Scientist: This site on the DUF3081 family protein from Shewanella mixes greasy and polar side chains across a helix, an acidic loop and nearby strands. How can an antibody Fv cover the hydrophobic groups while giving the polar ones partners to replace water?

The target sequence is: MKNEIDIQWVLRVVNKINAEGEKLDGGYKLNGLTVTSDLEGYNISIEDGRCSLHIGFHNVYDFDYPDASAIENFMARMRQVASSTAD

The starting Fv is: VH: QVQLVQSGAEVKKPGSSVKVSCKASGGTFSNKILSWVRQAPGQGLEWMGWINPSSGAANYAQKFQGRVIITADESSNTAYMELNSLKSEDTAVYYCAKDVKVKVKKGGKLEDELQVIWGQGTMVTVSS VL: DIVLTQTPLSLPVSLGDQASISCRSSQSFLYSEELVQRHWYLQKPGQSPKLLIYKVSNRASGVPDRFSGSGSGTDFTLKISRVEAEDLGVYFCSQRFFNSAITFGAGTKLELK

Co-folded model of the target and the binder:
């Protein structure tokens, strides 16, 4: 997939996970996605156990994944969070 | 125990430039945001920009865009803030500041806490 | 442009009083409020600012427990349960969304009556 990641959209998903997710050691979890951040709040990581998305300075990102199926599952989880209505 | 030591006071004429240095000592400069903040006499704090010294990436306040250049030399543990086309309203104390993590024990757990280390400030006076 | 409005701008107290300082952001980050970093600083006369409270409610290392922070949404508050002489000075709130610009409030001068 050659499409660039929409950082603003990802940050909205992160916000929902932080606001609505289950608090765990080191982060928050919602819909199989775990969000962690550094103490200073300049870096964010989102993981589902197979994929890892890191967003840092200048909104430069690094997306680590094993295969296309893992990407599809990760993005499906992200879209489900993005489309949910606050309960 | 990181300390930030800034260059000395400067008196400048309108239209000139100033370059203030900020050197980290007692630790490494590495990998964390360093900010520049100024304070005019009797006034509040005004953020000018930050730099990631490892990557050289910098972000500037819109007010200073085009007049300020923030750089870092990781090998000498020194950051610089250059302000061009000086006006009398640029008379201020200029600070560098750096976020650091401190490990502390809370309720039987070792946890990270945030600290911010500030330089001593550099007075820049712009007058004719 | 984001504005942080601090109230009051001047807060005269007697030693031992409670003190409360409020900060309000002009902009809501409706879908991103959890990414907003909100801090409090104290600047004593002739000194550099010092961090007191980070991320709304966490005391920085070495800050006495008479200082506390709270807040929700666009509003956050610093409280001092019993003002001591060493607490006098100017208090600044700050706000930053993720890795963007930092905004400071105008400051609140805590001073003796």
């Amino acid at each position: 997939m050659k499409n660039e990641i929409d950082i603003q959209w990802v940050l909205r998903v992160v916000n929902k996970i932080n606001a609505e997710g289950e608090k765990l050691d080191g982060g928050y979890k919602l819909n199989g996605l775990t969000v962690t951040s550094d103490l200073e709040g300049y870096n964010i990581s989102i993981e589902d156990g197979r994929c890892s998305l890191h967003i840092g300075f200048h909104n430069v990102y690094d997306f680590d994944y094993p295969d296309a199926s893992a990407i599809e599952n990760f993005m499906a989880r992200m879209r489900q969070v993005a489309s949910s209505t606050a309960d | 125990q990181v300390q930030l030591v800034q260059s000395g006071a400067e008196v400048k004429k309108p239209g000139s430039s100033v370059k203030v240095s900020c050197k980290a000592s007692g630790g490494t400069f590495s990998n964390k945001i360093l900010s520049w903040v100024r304070q005019a006499p009797g006034q509040g704090l005004e953020w000018m920009g930050w730099i990631n010294p490892s990557s050289g990436a910098a972000n500037y306040a819109q007010k200073f865009q085009g007049r300020v250049i923030i750089t870092a030399d990781e090998s000498s543990n020194t950051a610089y803030m250059e302000l061009n086309s000086l006006k009398s309203e640029d008379t201020a104390v200029y600070y560098c500041a750096k976020d650091v993590k401190v490990k502390v024990k809370k309720g039987g757990k070792l946890e990270d806490e945030l600290q911010v280390i500030w330089g001593q400030g550099t007075m820049v006076t712009v007058s004719s | 442009d984001i504005v942080l409005t601090q109230t009051p701008l001047s807060l005269p107290v007697s030693l031992g009083d409670q003190a409360s300082i409020s900060c309000r952001s002009s902009q809501s980050f409706l879908y991103s409020e959890e990414l907003v970093q909100r801090h409090w600083y104290l600047q004593k006369p002739g000194q550099s600012p010092k961090l007191l409270i980070y991320k709304v409610s966490n005391r920085a290392s070495g800050v006495p427990d008479r200082f506390s922070g709270s807040g929700s949404g666009t509003d956050f508050t610093l409280k001092i349960s019993r003002v001591e002489a060493e607490d006098l000075g100017v208090y600044f709130c700050s706000q930053r969304f993720f890795n963007s610009a930092i905004t400071f409030g105008a400051g609140t001068k805590l001073e003796l009556k």

Colleague: Every structure and outcome here comes from computation, with nothing measured at the bench. Numbering runs sequentially along each chain. Binder residues carry VH or VL, and unprefixed residues are the target's. Each mutant is compared with the baseline, the best design so far.

Scientist: What happens with VH K101A?

Colleague: The CDR-H3 lysine rests against L39. Predicted affinity is essentially unchanged, so the baseline stays. Alanine still touches L39 and adds a backbone hydrogen bond to E40, suggesting that the long, charged side chain is dispensable.

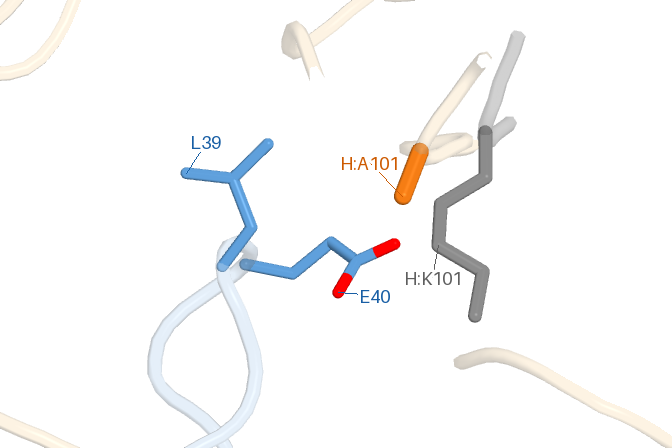
VH K101A beside L39 and E40, with the old side chain gray, the new one orange and target residues blue. Throughout, dashed lines are the polar contacts of just the one model drawn; a bond that most other predictions lack is treated as absent in the text.

Scientist: And VL L35R, in CDR-L1?

Colleague: The leucine lies against L11 on the target's helix. The substitution brings a large predicted loss and is dropped. No reliable pose emerges, but a charged group probably suits this hydrophobic spot poorly.

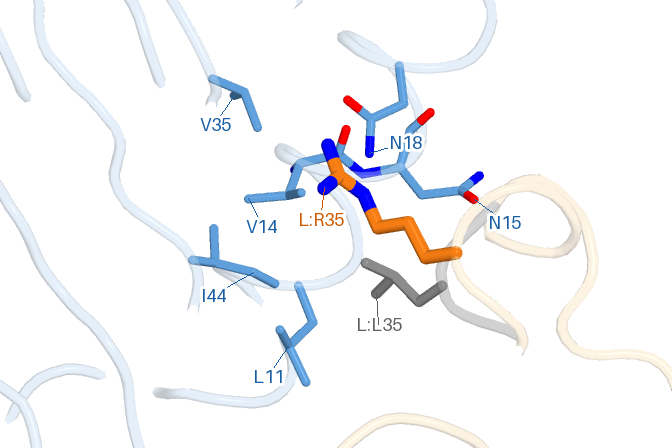
VL L35R, laid onto the earlier pose, near L11, V14, N15 and I44.

Scientist: What about VL Y31G and VL S32F together?

Colleague: The tyrosine contacts R12 and makes a backbone hydrogen bond to N15, while the serine only grazes L11, R12 and N15. The pair outperforms in silico and becomes the baseline. Glycine keeps the backbone bond and phenylalanine covers L11 and R12, though VL F97 loses L11. The new ring may bury more helix surface, but this mutant cannot separate the two substitutions.

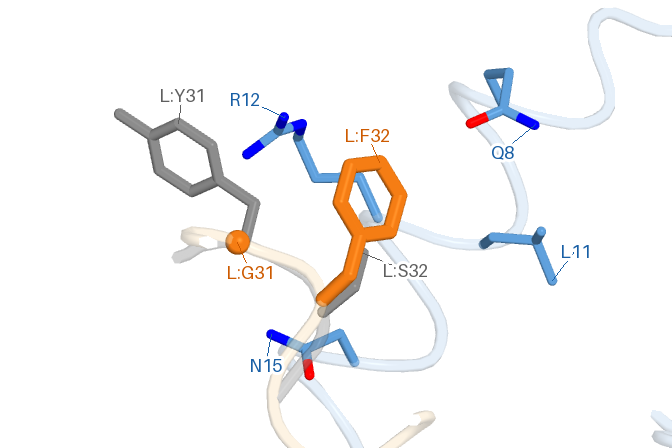
VL Y31G and VL S32F with Q8, L11, R12 and N15.

Scientist: How does VL F32I compare?

Colleague: It replaces that ring on L11 and R12. Predicted affinity decreases sharply, so phenylalanine stays. The mutant cannot be placed with confidence; perhaps a branched side chain cannot stand in for a flat ring, however hydrophobic it is.

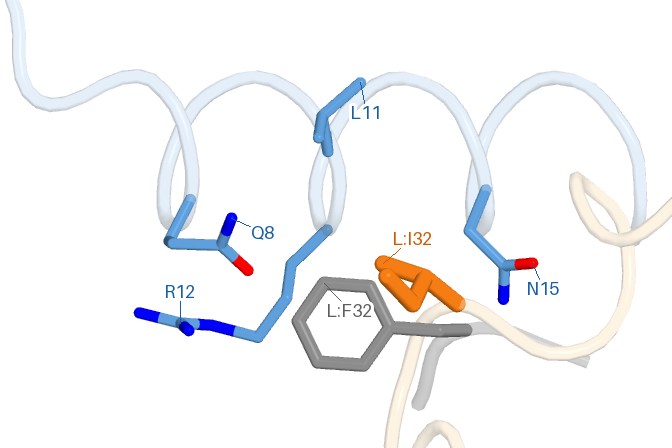
VL F32I with Q8, L11, R12 and N15.

Scientist: What does VH P53I do?

Colleague: This CDR-H2 proline has no consistent target contact. The substitution is predicted to strengthen binding and is carried forward. Isoleucine makes no steady contact either, but VH S30 and VH N31 now hydrogen-bond to E40, and VH N31 meets Y42, while VL R96 loses its hydrogen bond to Y42. Replacing the rigid proline may let neighbouring CDR-H1 settle against the target.

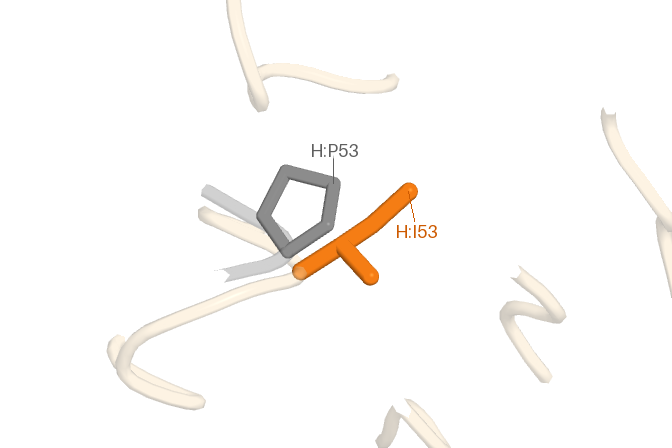
VH P53I, with no target residue close enough to draw.

Scientist: And VH N59L?

Colleague: The asparagine sits against H58. The prediction hardly moves, and the baseline stands. Leucine touches the same histidine, so that contact does not seem to require a polar group.

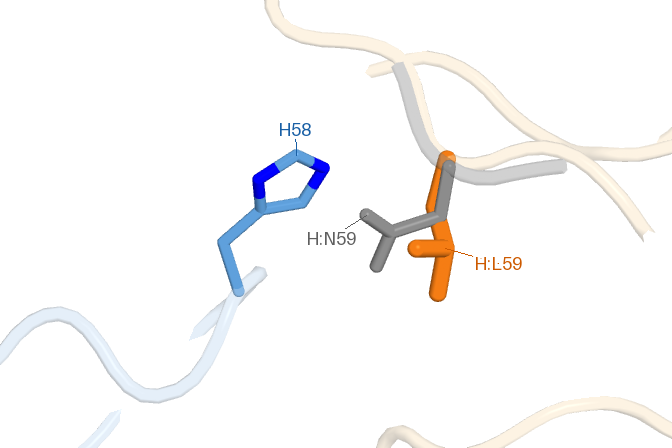
VH N59L beside H58.

Scientist: What about VL F98L, in CDR-L3?

Colleague: The phenylalanine nestles among L11, Y42, I44 and I55. Leucine is expected to hurt badly and is not kept. Of those partners it retains only L11. Elsewhere, VH W50 trades Y42 for H58, VH N52 loses F57, VH N59 loses H58, and VL L35 gains V14 and N15. The ring probably fills a hydrophobic hollow and helps seat both chains.

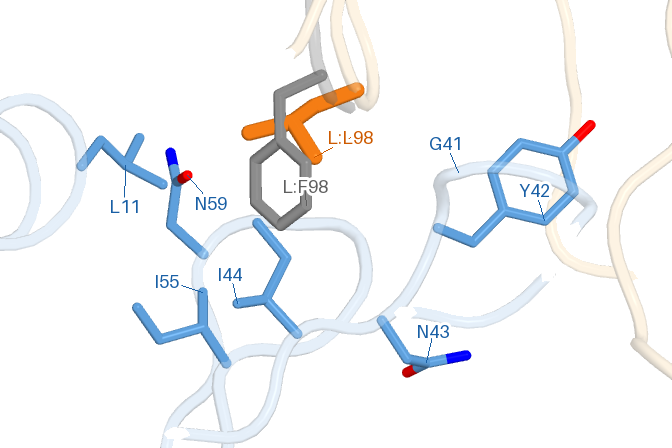
VL F98L among L11, Y42, N43, I44 and I55.

Scientist: How does VL L35F fare?

Colleague: Again the leucine on L11 is replaced. This mutant underperforms severely in silico, so leucine remains. The ring lands on V35, T36 and S37 instead, and VL E33 and VL E34 lose their backbone bonds to N15. Since arginine also fares poorly, the likely requirement is a hydrophobic side chain of modest size.

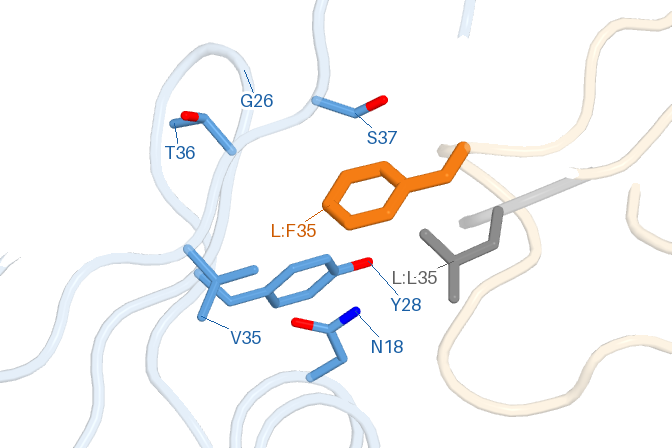
VL L35F near V35, T36 and S37, with the old binder laid onto the new pose.

Scientist: What follows from VH V100N?

Colleague: This CDR-H3 valine just brushes E40. The result is a computed tie, leaving the baseline as it is. Asparagine brushes E40 too, and VH K101 loses a backbone bond to that glutamate at no evident cost.

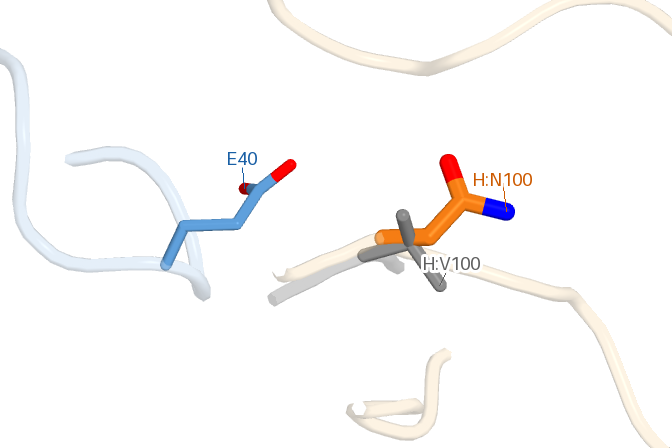
VH V100N beside E40.

Scientist: And VL F32N?

Colleague: In the current baseline, the ring covers Q8, L11 and R12. Asparagine is predicted to weaken binding and is set aside. It only skims L11, R12 and N15, while VL K55 loses its hold on L39 and VL N99 its bond to the Y42 backbone. Together with the isoleucine result, this points to the value of a broad aromatic face.

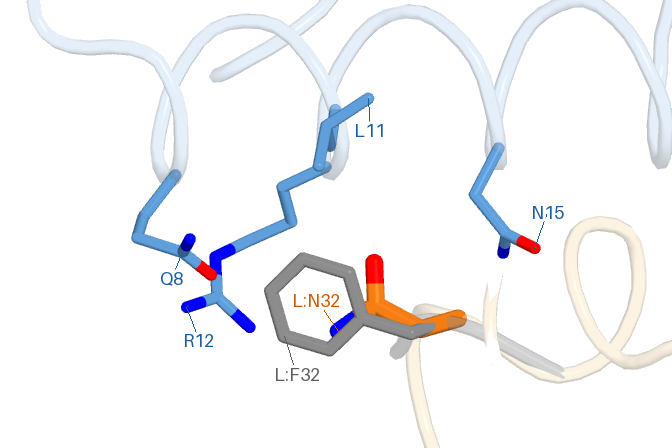
VL F32N with Q8, L11, R12 and N15.

Scientist: What about VL Y54T, in the framework?

Colleague: The tyrosine makes only glancing contact with L39. Predicted affinity decreases steeply, so tyrosine is retained. Threonine has no stable contact, VL K55 stops packing against L39, VH K101 loses its E40 bond, and VH N31 shifts its packing from Y42 to E40. The tyrosine may brace the residues that grip the target's loop.

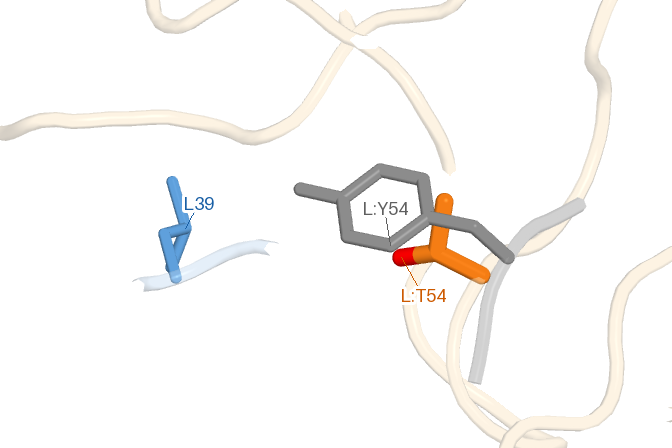
VL Y54T beside L39.

Scientist: How does VH V100A turn out?

Colleague: This is the valine at the edge of E40 again. Alanine gives a predicted loss and is discarded. It has no lasting contact, VH K101 loses its E40 bond, and VL N99 leaves Y42 for a hydrogen bond to target N59. The tolerated asparagine loses that E40 bond too, so reduced bulk within CDR-H3 is the likelier cause.

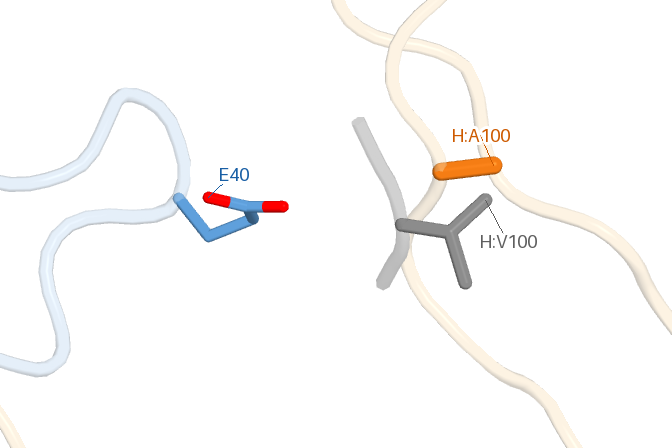
VH V100A beside E40.

Scientist: What if VH L114P is combined with VL F32P?

Colleague: The leucine presses on L39 and E40, and the phenylalanine on Q8, L11 and R12. The pair is expected to hurt greatly, and neither is kept. There is no trustworthy pose to inspect. Prolines could distort both loops as well as remove packing surface, but the blame cannot be divided.

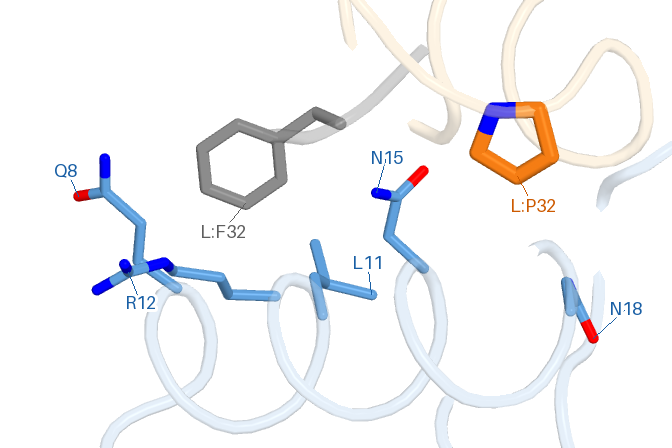
VL F32P, laid onto the earlier pose, near Q8, L11, R12 and N15.

Scientist: And VH D112L?

Colleague: The aspartate scarcely reaches L39. The predicted loss is large, so the baseline holds. Leucine is just as peripheral, while VH K101 loses its E40 bond and VL K55 its packing against L39. The direct contacts explain little; the aspartate may help shape CDR-H3.

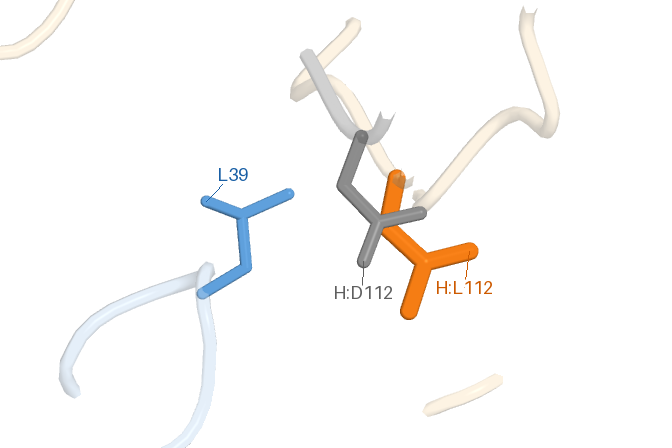
VH D112L beside L39.

Scientist: What does VH A57G do?

Colleague: This CDR-H2 alanine leans on F57 and H58. Predicted affinity stays about level, and alanine remains. Glycine touches both only faintly, which suggests that the methyl group contributes little.

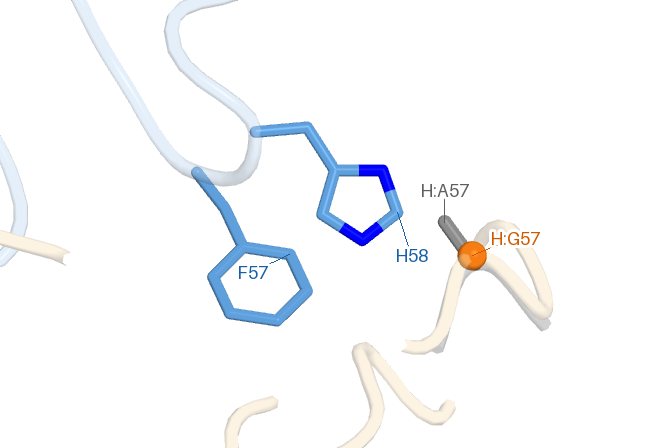
VH A57G with F57 and H58.

Scientist: How about VH I33H, in CDR-H1?

Colleague: The isoleucine contacts the rings of Y42 and F57. The mutant underperforms in silico and is dropped. Histidine keeps both contacts and adds a hydrogen bond to Y42, but VH N31 loses that tyrosine. The new bond may not repay the cost of taking a polar ring out of water.

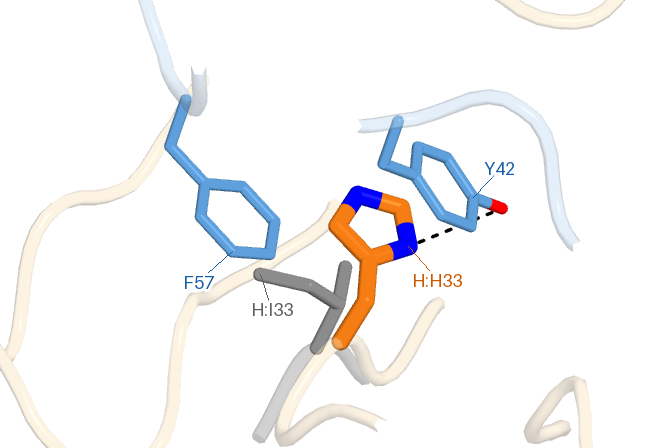
VH I33H with Y42 and F57.

Scientist: And VL E34T?

Colleague: The glutamate lies along N15, N18 and A19, with a backbone bond to N15. Predicted affinity increases, and threonine joins the baseline. It preserves those contacts and adds hydrogen bonds to N15 and N18. VL E33 gains one to N15 as well, although VL N99 stops packing against Y42. A short hydroxyl side chain plausibly matches these neutral amides better than a long, charged one.

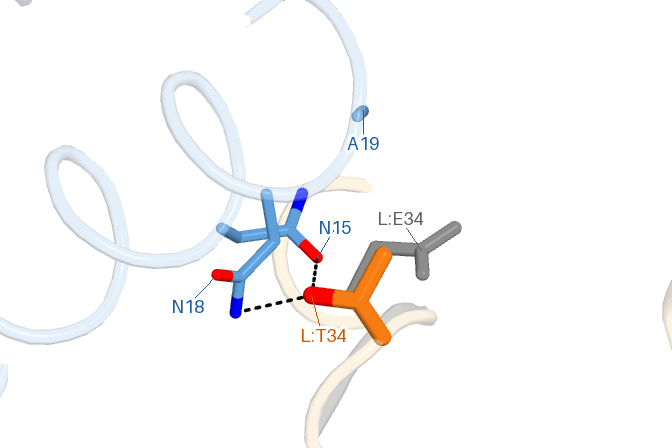
VL E34T with N15, N18 and A19.

Scientist: What happens with VH A57S?

Colleague: In this baseline the alanine only grazes F57 and H58. The substitution is neutral in silico and is not adopted. Serine hydrogen-bonds to H58, perhaps merely replacing a bond to water.

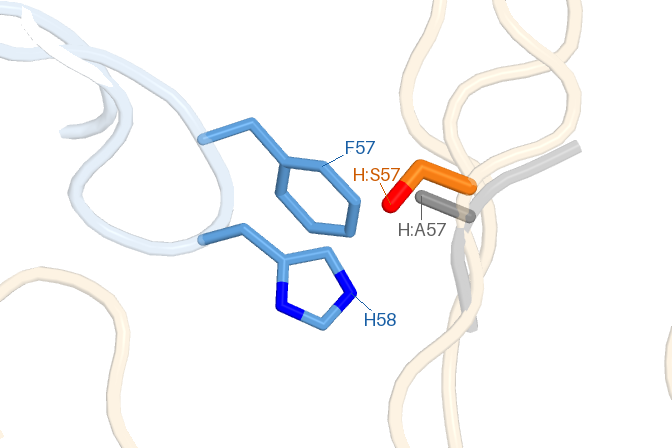
VH A57S with F57 and H58.

Scientist: Which design comes out best overall?

Colleague: The one carrying VH P53I, VL Y31G, VL S32F and VL E34T. It far outperforms the starting Fv in silico, and its interface is modelled with confidence.

Its sequence is: VH: QVQLVQSGAEVKKPGSSVKVSCKASGGTFSNKILSWVRQAPGQGLEWMGWINISSGAANYAQKFQGRVIITADESSNTAYMELNSLKSEDTAVYYCAKDVKVKVKKGGKLEDELQVIWGQGTMVTVSS VL: DIVLTQTPLSLPVSLGDQASISCRSSQSFLGFETLVQRHWYLQKPGQSPKLLIYKVSNRASGVPDRFSGSGSGTDFTLKISRVEAEDLGVYFCSQRFFNSAITFGAGTKLELK

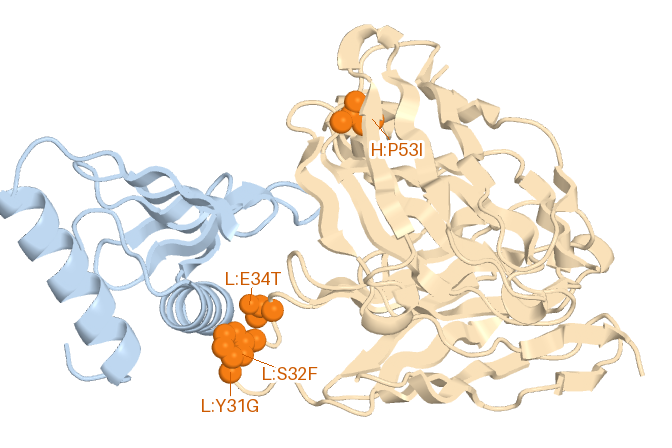
The whole final complex, with the target pale blue, the binder pale orange and side chains that differ from the start as orange spheres.

Scientist: So what does this target want from a binder?

Colleague: Along the helix, the predictions favor an aromatic face at VL 32 over L11 and R12, leucine at VL 35 against L11, and a small hydrogen-bonding residue at VL 34 for N15 and N18. They favor phenylalanine at VL 98 among L11, Y42, I44 and I55, and a hydrophobic residue at VH 33, which shares Y42 and F57 with VH W50.

At the acidic loop, the modelled interface has VH S30, VH N31 and VL R96 hydrogen-bonding to E40, with VH L114 and VL K55 against L39. Residues with little direct contact seem to support this grip: the predictions prefer isoleucine to proline at VH 53, and favor keeping VL Y54, VH D112 and something larger than alanine at VH 100. VH 57, VH 59 and VH 101 tolerate the substitutions tried.

The predictions argue against enlarging VL 35, removing the rings at VL 32 or VL 98, putting prolines at VH 114 and VL 32 together, and assuming that an extra hydrogen bond always helps.